The target is a toxin of the RelE/ParE family from Myxococcia, here possibly one domain of the full protein. Toxins of this kind are normally held in check by a partner antitoxin.

Target sequence: MTRYRILPPAKEELRNASRWYEEQREGLGHVLLDEFEERLGLALEQPQAGTIVGVTARGLPIRRHRLRRFARYSILMFVDEDGTPTVLAFSHSSRDPEHWKDRIR

The binder is a 92-residue minibinder. Starting sequence: MERLDRLAEEARELARRTSRAFNRGDRERGRRLLEEFKRRAEEAAEAARDLGPEGRAIARRLKNAQRFIALLANIDGTLDLDDDEFWESVLR

In silico complex, binder last:
């Protein structure tokens, strides 16, 4: 079992997105969560994948991984200094591209 | 509605126990409790479906919450399932 970290604001974003899609169609929130988990797993297998969209204060690259079916959503993550993959945002494309900047140092 | 309330309370208590088990590092117990939580949440969802359109909406929210919690248990290893605001949003 691979250890990850998801920051609280990213958990809230994921929960809200999942709930919104489930309200649109029964089961659609489940599909979103399945794709999130699948995309995150792929990102871990390919640590150089994804578009670099920023760096932490300590210079760690922040990478964006777009979902496939839910293409308006992206996982923003970096690998922390202790080697732990950390999801800092589950970002909708309609938001300010820098809405997550205050979540990192 | 009485049956749904009882089943929902049981599911919520199992979620709390699941959270405590994972937070103490007892992953085997955490996984067992998570499976029991899934079963209780499905029972609550079935009971909710019998209550008409509003009940069917509650059932969808319960199943979605169940999936979300399972994902967090698999990924984060730390769970905060004592969040009353979260559970109010699921059951209302």
């Amino acid at each position: 079992m691979t250890r990850y970290r998801i920051l609280p604001p990213a958990k809230e974003e994921l929960r809200n997105a999942s709930r919104w899609y489930e309200e649109q169609r029964e089961g659609l929130g489940h599909v979103l969560l399945d794709e999130f988990e699948e995309r995150l797993g792929l990102a871990l297998e390919q640590p150089q994948a994804g578009t670099i969209v920023g760096v932490t204060a300590r210079g760690l690259p922040i990478r964006r991984h777009r979902l496939r079916r839910f293409a308006r959503y992206s996982i923003l993550m970096f690998v922390d200094e202790d080697g732990t993959p950390t999801v800092l945002a589950f970002s909708h494309s309609s938001r300010d591209p820098e809405h997550w900047k205050d979540r990192i140092r | 509605m009485e049956r749904l309330d009882r089943l929902a309370e049981e599911a919520r208590e199992l979620a709390r126990r699941t959270s405590r088990a994972f937070n103490r590092g007892d992953r085997e117990r955490g996984r067992r409790l998570l499976e029991e939580f899934k079963r209780r949440a499905e029972e609550a969802a079935e009971a909710a479906r019998d209550l008409g359109p509003e009940g069917r909406a509650i059932a969808r929210r319960l199943k979605n919450a169940q999936r979300f919690i399972a994902l967090l248990a698999n990924i984060d290893g730390t769970l905060d399932l004592d969040d009353d605001e979260f559970w109010e949003s699921v059951l209302r």

The site lies mostly on the target's helices, running from Lys11 through Arg19 and Glu22 to His30, Leu33, Phe36, Glu37 and Leu40, with loop residues Tyr4, Ile6 and Glu26 at its edges. It mixes greasy patches with charges of both signs. The binder meets it mainly with helix 3, residues 60 to 76, helped by Phe86 and Ser89 on helix 4. Every structure here, and every verdict on binding, is computed; nobody has measured any of it.

Evaluate how Leu72Ile affects this binder compared with the parent, which is the starting design.

It probably matches the parent, which stays in place. Binder Leu72, on helix 3, packs on the target's Lys11, and Ile72 does the same. The two side chains are equally greasy and similar in size, which probably explains the tie.

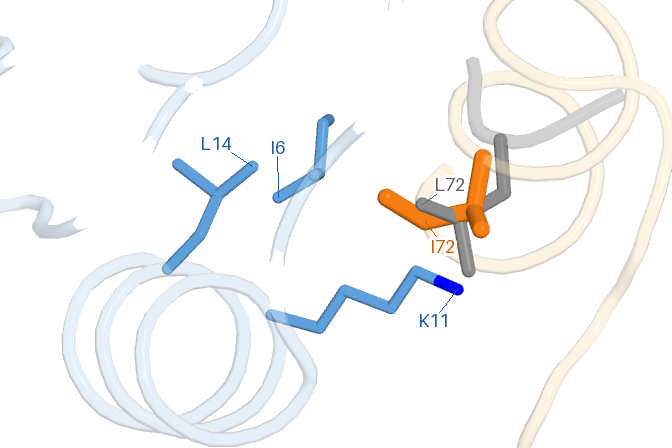
Leu72Ile, with the old side chain in gray, the new one in orange, and the target's Ile6, Lys11 and Leu14 in blue. Here and below, any dashes link polar atoms that lie close in one sampled model; the discussion ignores those that don't recur across predictions.

In terms of binding, is the candidate with Arg60Glu and Phe86Ala an improvement or a regression over the parent?

A large regression, by prediction, so neither swap is kept. In the parent, binder Arg60 packs on the target's Glu26 and binder Phe86 on its Arg15. With both changed, the model finds no placement it trusts. Glu60 would set negative charge against negative charge, a likely problem, but the pair can't be separated.

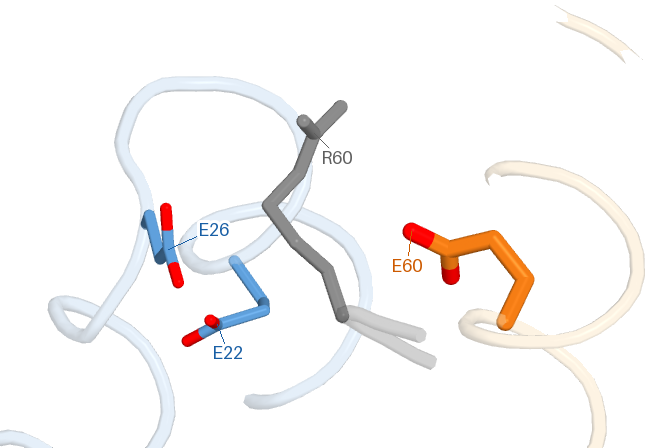
Arg60Glu laid onto the earlier design's pose, near the target's Glu22 and Glu26.

Briefly: Arg67Met with Leu71Ile, and binding?

Impairs it badly, the model predicts, and the parent stays. Binder Arg67 forms salt bridges with the target's Asp34 and Glu37 and packs on His30 and Leu33; binder Leu71 packs on Leu33 and Phe36. The new pair yields no dependable complex. Methionine has no charge to offer those acids, which may be part of the reason, though Leu71Ile could share the blame.

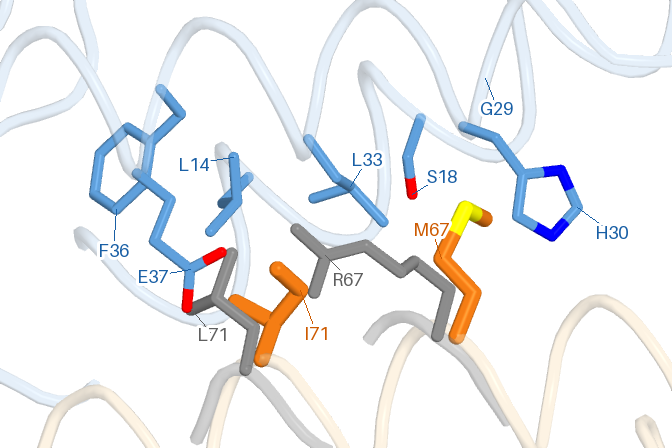
Arg67Met and Leu71Ile, with target residues including His30, Leu33, Phe36 and Glu37.

Does Ile75Arg weaken the interaction between the binder and the target?

Yes, it is predicted to weaken it, and the parent stays. Binder Ile75 sits near the end of helix 3, against the target's Tyr4 and Ile6. Arg75 keeps Tyr4, loses Ile6 and gains a salt bridge with Glu37. That new bond evidently doesn't pay its way, perhaps because a charged side chain suits this greasy spot poorly.

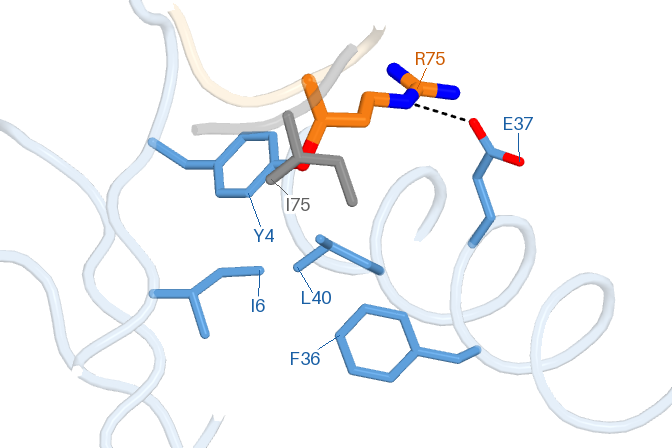
Ile75Arg, with the target's Tyr4, Ile6, Phe36, Glu37 and Leu40.

I'm deciding whether to order the candidate with Arg67His and Asp76Ser. Does it bind the target better or worse than the parent?

Better, by prediction, and it becomes the new parent with both swaps. His67 gives up the salt bridges to the target's Asp34 and Glu37 but hydrogen-bonds to His30 and Asp34, still packing on His30 and Leu33. Ser76 gives up a salt bridge with Lys11 and makes only slight contact with Arg3 and Tyr4. Nearby, binder Ile75 now reaches Glu37. A smaller polar ring may simply fit better at 67, but the two swaps arrive together and neither can claim the gain.

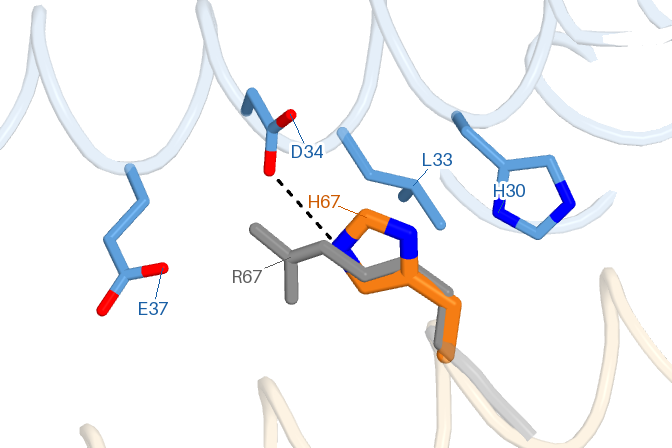
Arg67His, with the target's His30, Leu33, Asp34 and Glu37.

I'm tempted to drop Arg61Glu from the panel. Would that mean missing a better binder?

No, drop it; predicted binding falls sharply, and the parent stays. Binder Arg61 lies near the target's Arg19, like charge beside like, so a glutamate might look helpful. Instead the binder is modelled in a different pose, where Glu61 has no lasting contact with the target. The contacts don't explain why.

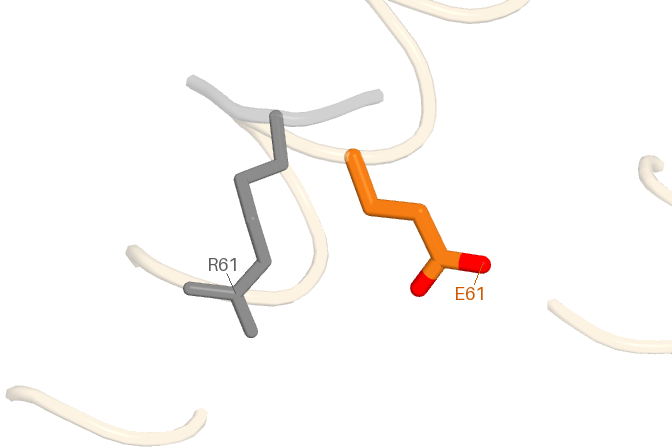
Arg61Glu, with the old binder laid onto the new pose and no target residue close enough to be drawn.

Evaluate how Arg60Glu and Thr78Tyr together affect this binder compared with the parent.

The candidate probably underperforms the parent by a wide margin, and the parent stays. Binder Arg60 now hydrogen-bonds to the backbone of the target's Glu22 as well as packing on Glu26, while Thr78, in the loop after helix 3, only grazes Arg3. With both swaps, the predicted pose can't be relied on. Glutamate facing Glu22 and Glu26 is again a plausible cause, but Tyr78 isn't cleared.

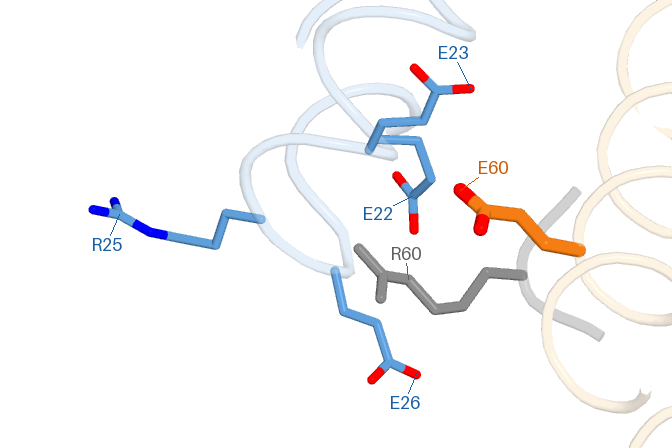
Arg60Glu laid onto the earlier design's pose, near the target's Glu22, Glu23, Arg25 and Glu26.

In terms of binding, is the candidate with Asn64Leu and Phe68Glu an improvement or a regression?

A large regression, as modelled; the parent is unchanged. Binder Asn64 hydrogen-bonds to the target's Ser18 and to the backbone of Arg19, and binder Phe68 packs on Leu14, Arg15 and Leu33. Leucine can't make Asn64's hydrogen bonds, and glutamate puts a charge beside two leucines. Either could be enough to cost the binder its predicted footing.

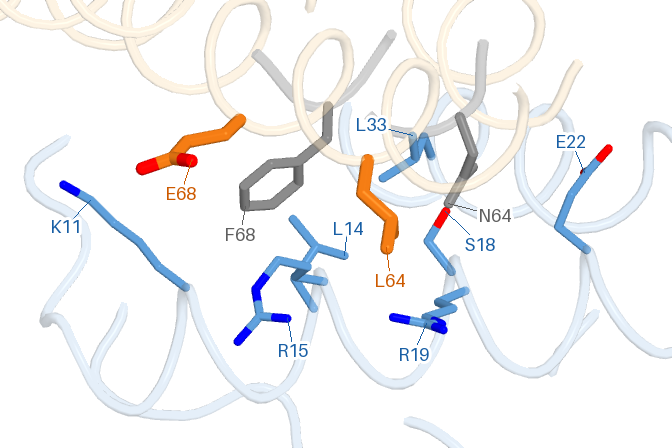
Asn64Leu and Phe68Glu laid onto the earlier design's pose, with target residues including Leu14, Ser18, Glu22 and Leu33.

Briefly: His67Phe with Phe68Asn, and binding?

Impairs it severely, according to the prediction, so the parent holds. Phe67 can't replace the hydrogen bonds His67 makes to the target's His30 and Asp34. Asn68 offers a small polar group where an aromatic ring had packed on Leu14, Arg15 and Leu33. No credible pose results, and the two losses can't be told apart.

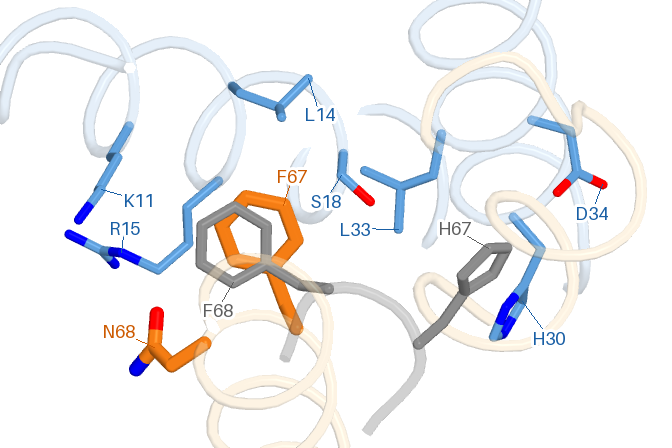
His67Phe and Phe68Asn laid onto the earlier design's pose, with target residues including Leu14, His30, Leu33 and Asp34.

Does the pair Leu72Glu and Ile75Tyr weaken the interaction between the binder and the target?

Yes, greatly, the model expects, and the parent stays. Binder Leu72 packs on the target's Lys11; binder Ile75 packs on Ile6 and Glu37 and shares a backbone-to-backbone hydrogen bond with Tyr4. Glu72 might have attracted Lys11, yet the complex is no longer predicted with confidence. The bulk of Tyr75 is one possible culprit, unproven here.

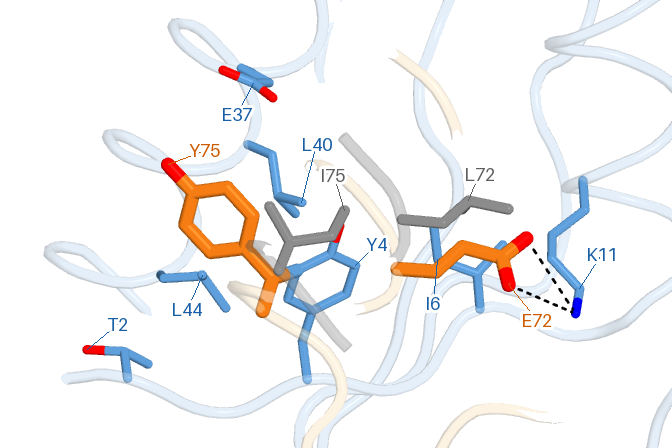
Leu72Glu and Ile75Tyr, with target residues including Tyr4, Ile6, Lys11 and Glu37.

I'm deciding whether to order the Leu71Ile candidate. Does it bind the target better or worse than the parent?

Worse; binding is predicted to drop, though not collapse, and the parent stays. Binder Leu71 packs on the target's Leu33 and Phe36. Ile71 keeps Leu33, loses Phe36 and touches Glu37 instead. Isoleucine is just as greasy, so the likely issue is its shape, which branches closer to the backbone.

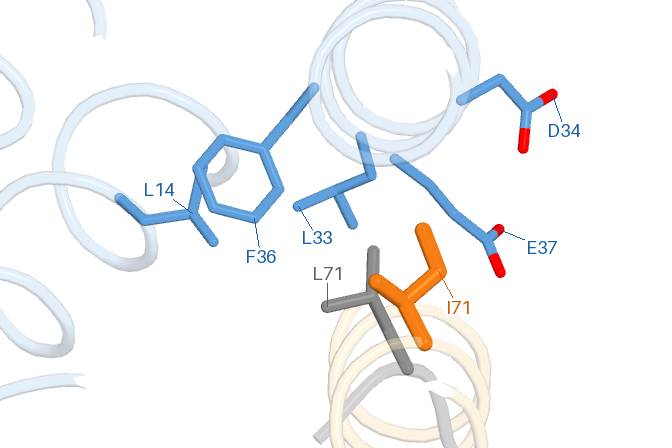
Leu71Ile, with the target's Leu14, Leu33, Asp34, Phe36 and Glu37.

I'm tempted to drop the candidate with Arg61Val and Phe68Tyr. Would that mean missing a better binder?

No, drop it; computed binding declines steeply, and the parent remains. Val61 removes the like charge near the target's Arg19, while Tyr68 adds only a hydroxyl to the ring that packs on Leu14, Arg15 and Leu33. Even so, the pose becomes untrustworthy. A polar group in that greasy contact may hurt, but Val61 could equally be at fault.

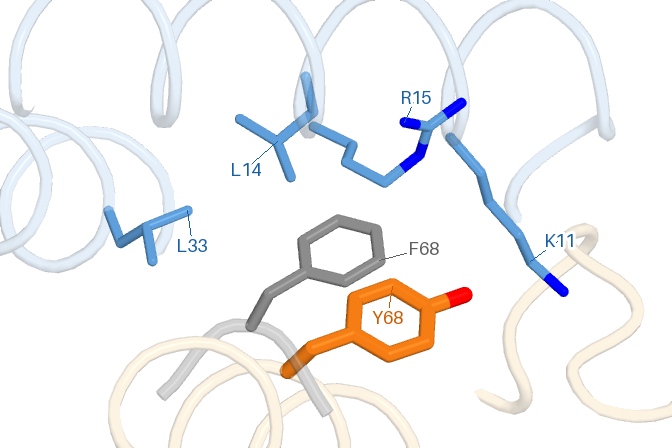
Phe68Tyr laid onto the earlier design's pose, with the target's Lys11, Leu14, Arg15 and Leu33.

Evaluate how Phe68Trp and Gly77Trp together affect this binder compared with the parent.

The candidate probably falls far short of the parent, which stays. Trp68 is still aromatic but larger than the phenylalanine that packs on the target's Leu14, Arg15 and Leu33. Trp77 puts a bulky side chain in a loop where glycine has only a light touch on Arg3. Crowding at either place could explain the loss of a convincing pose.

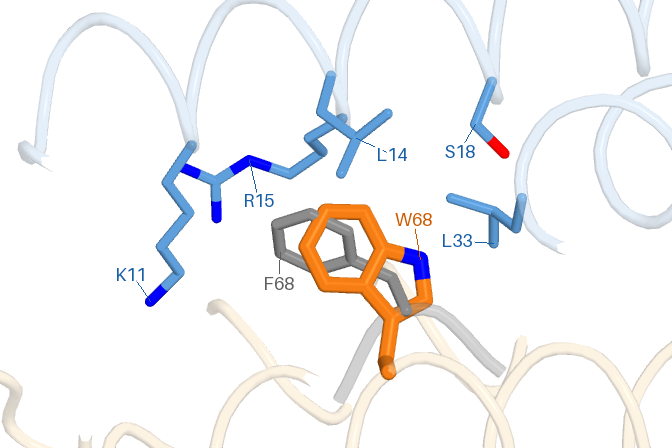
Phe68Trp, with the target's Lys11, Leu14, Arg15, Ser18 and Leu33.

In terms of binding, is the candidate with Leu4Phe and Ile75Leu an improvement or a regression?

A large improvement, by prediction, and both swaps pass into the new parent. Position 4, on helix 1, has no lasting contact with the target before or after. Leu75 keeps the backbone bond with the target's Tyr4 and packs on Tyr4, Ile6 and Phe36. Around it, binder Ser76 packs on Ile6, and Thr78 hydrogen-bonds to Lys11 through both backbone and side chain. The greasier contact at 75 is the likelier source, but Phe4 isn't ruled out.

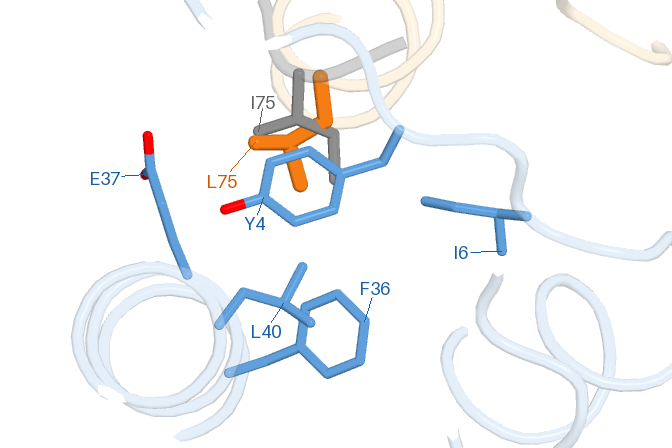
Ile75Leu, with the target's Tyr4, Ile6, Phe36, Glu37 and Leu40.

Briefly: Asn64Asp with Leu71Ile, and binding?

Impairs it heavily, the prediction says, and the parent stays. Binder Asn64 hydrogen-bonds to the target's Ser18 and packs on Glu22; binder Leu71 packs on Leu33 and Glu37. Together the swaps leave no pose worth trusting. Asp64 would bring a negative charge up to Glu22, a probable source of repulsion, alongside whatever Ile71 costs.

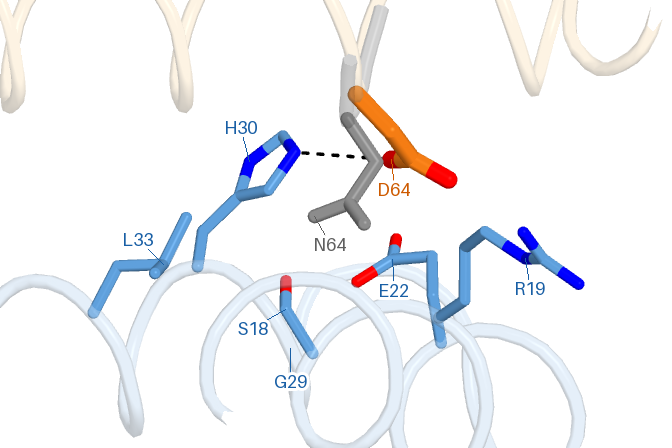
Asn64Asp, with target residues including Ser18, Arg19, Glu22 and Leu33.

Does the pair Arg60Lys and Asp80Asn weaken the interaction between the binder and the target?

Yes, by a large predicted margin, so the parent is kept. Binder Arg60 holds the backbone of the target's Glu22 and packs on Glu26; binder Asp80, in the loop, forms a salt bridge with Lys11. Lys60 keeps the positive charge, but Asn80 has none to pair with Lys11. That may matter, though the two effects stay tangled.

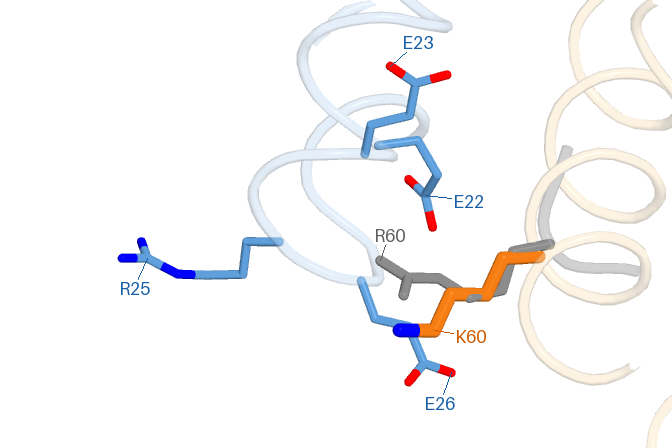
Arg60Lys, with the target's Glu22, Glu23, Arg25 and Glu26.

I'm deciding whether to order the Thr78Glu candidate. Does it bind the target better or worse than the parent?

Better; binding is predicted to improve, and Glu78 is carried forward. The side chain's hydrogen bond to the target's Lys11 goes, while the backbone's stays. Elsewhere, binder Leu75 reaches Leu40 and Ser89 bonds to Arg15. A negative charge near Lys11 may help, but no salt bridge is seen, so the contacts explain the gain only in part.

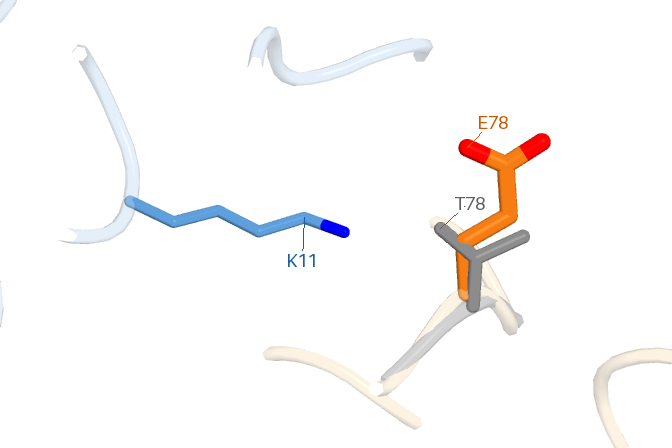
Thr78Glu, with the target's Lys11.

This candidate is the best of the series, predicted to bind far better than the starting design. It carries Leu4Phe, Arg67His, Ile75Leu, Asp76Ser and Thr78Glu.

Final sequence: MERFDRLAEEARELARRTSRAFNRGDRERGRRLLEEFKRRAEEAAEAARDLGPEGRAIARRLKNAQHFIALLANLSGELDLDDDEFWESVLR

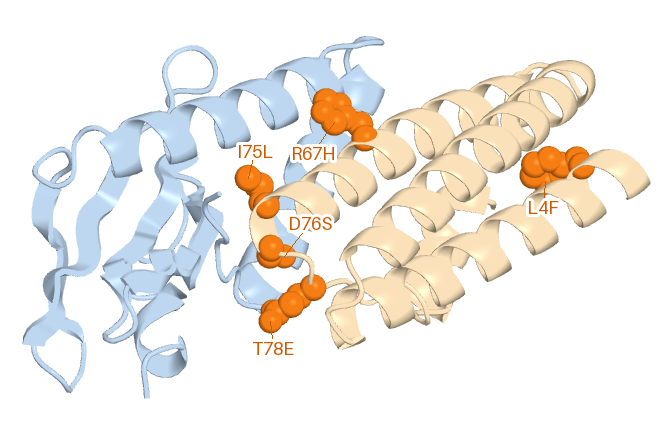
The whole final complex, with the target in pale blue, the binder in pale orange, and the side chains that differ from the start as orange spheres.

What, then, does this target want from a binder? The predictions favor one helix that lays a greasy stripe along the site, with polar groups at its flanks. Phe68 belongs against the target's Leu14, Arg15 and Leu33: glutamate, asparagine, tyrosine and tryptophan all accompany steep losses, though always beside a second swap. Position 71 prefers leucine to isoleucine, a preference seen in isolation, whereas 72 accepts either. Position 75 wants a greasy side chain, with leucine the best found, and arginine is worse there on its own.

Among the polar positions, 67 appears to need a group that can bond to His30 and Asp34, and histidine serves in the best design. Asn64 suits Ser18 beside Glu22, and Arg60 suits the acidic end near Glu22 and Glu26; changes at either coincide with large losses, never in isolation. Arg61 is best left alone, for reasons the contacts don't show. Near Lys11, glutamate at 78 is favored over threonine, and Asp80 is worth keeping as a precaution. The things to avoid are negative charge facing Glu22 and Glu26, charge in the greasy stripe, and the assumption that a new salt bridge repays a lost greasy contact.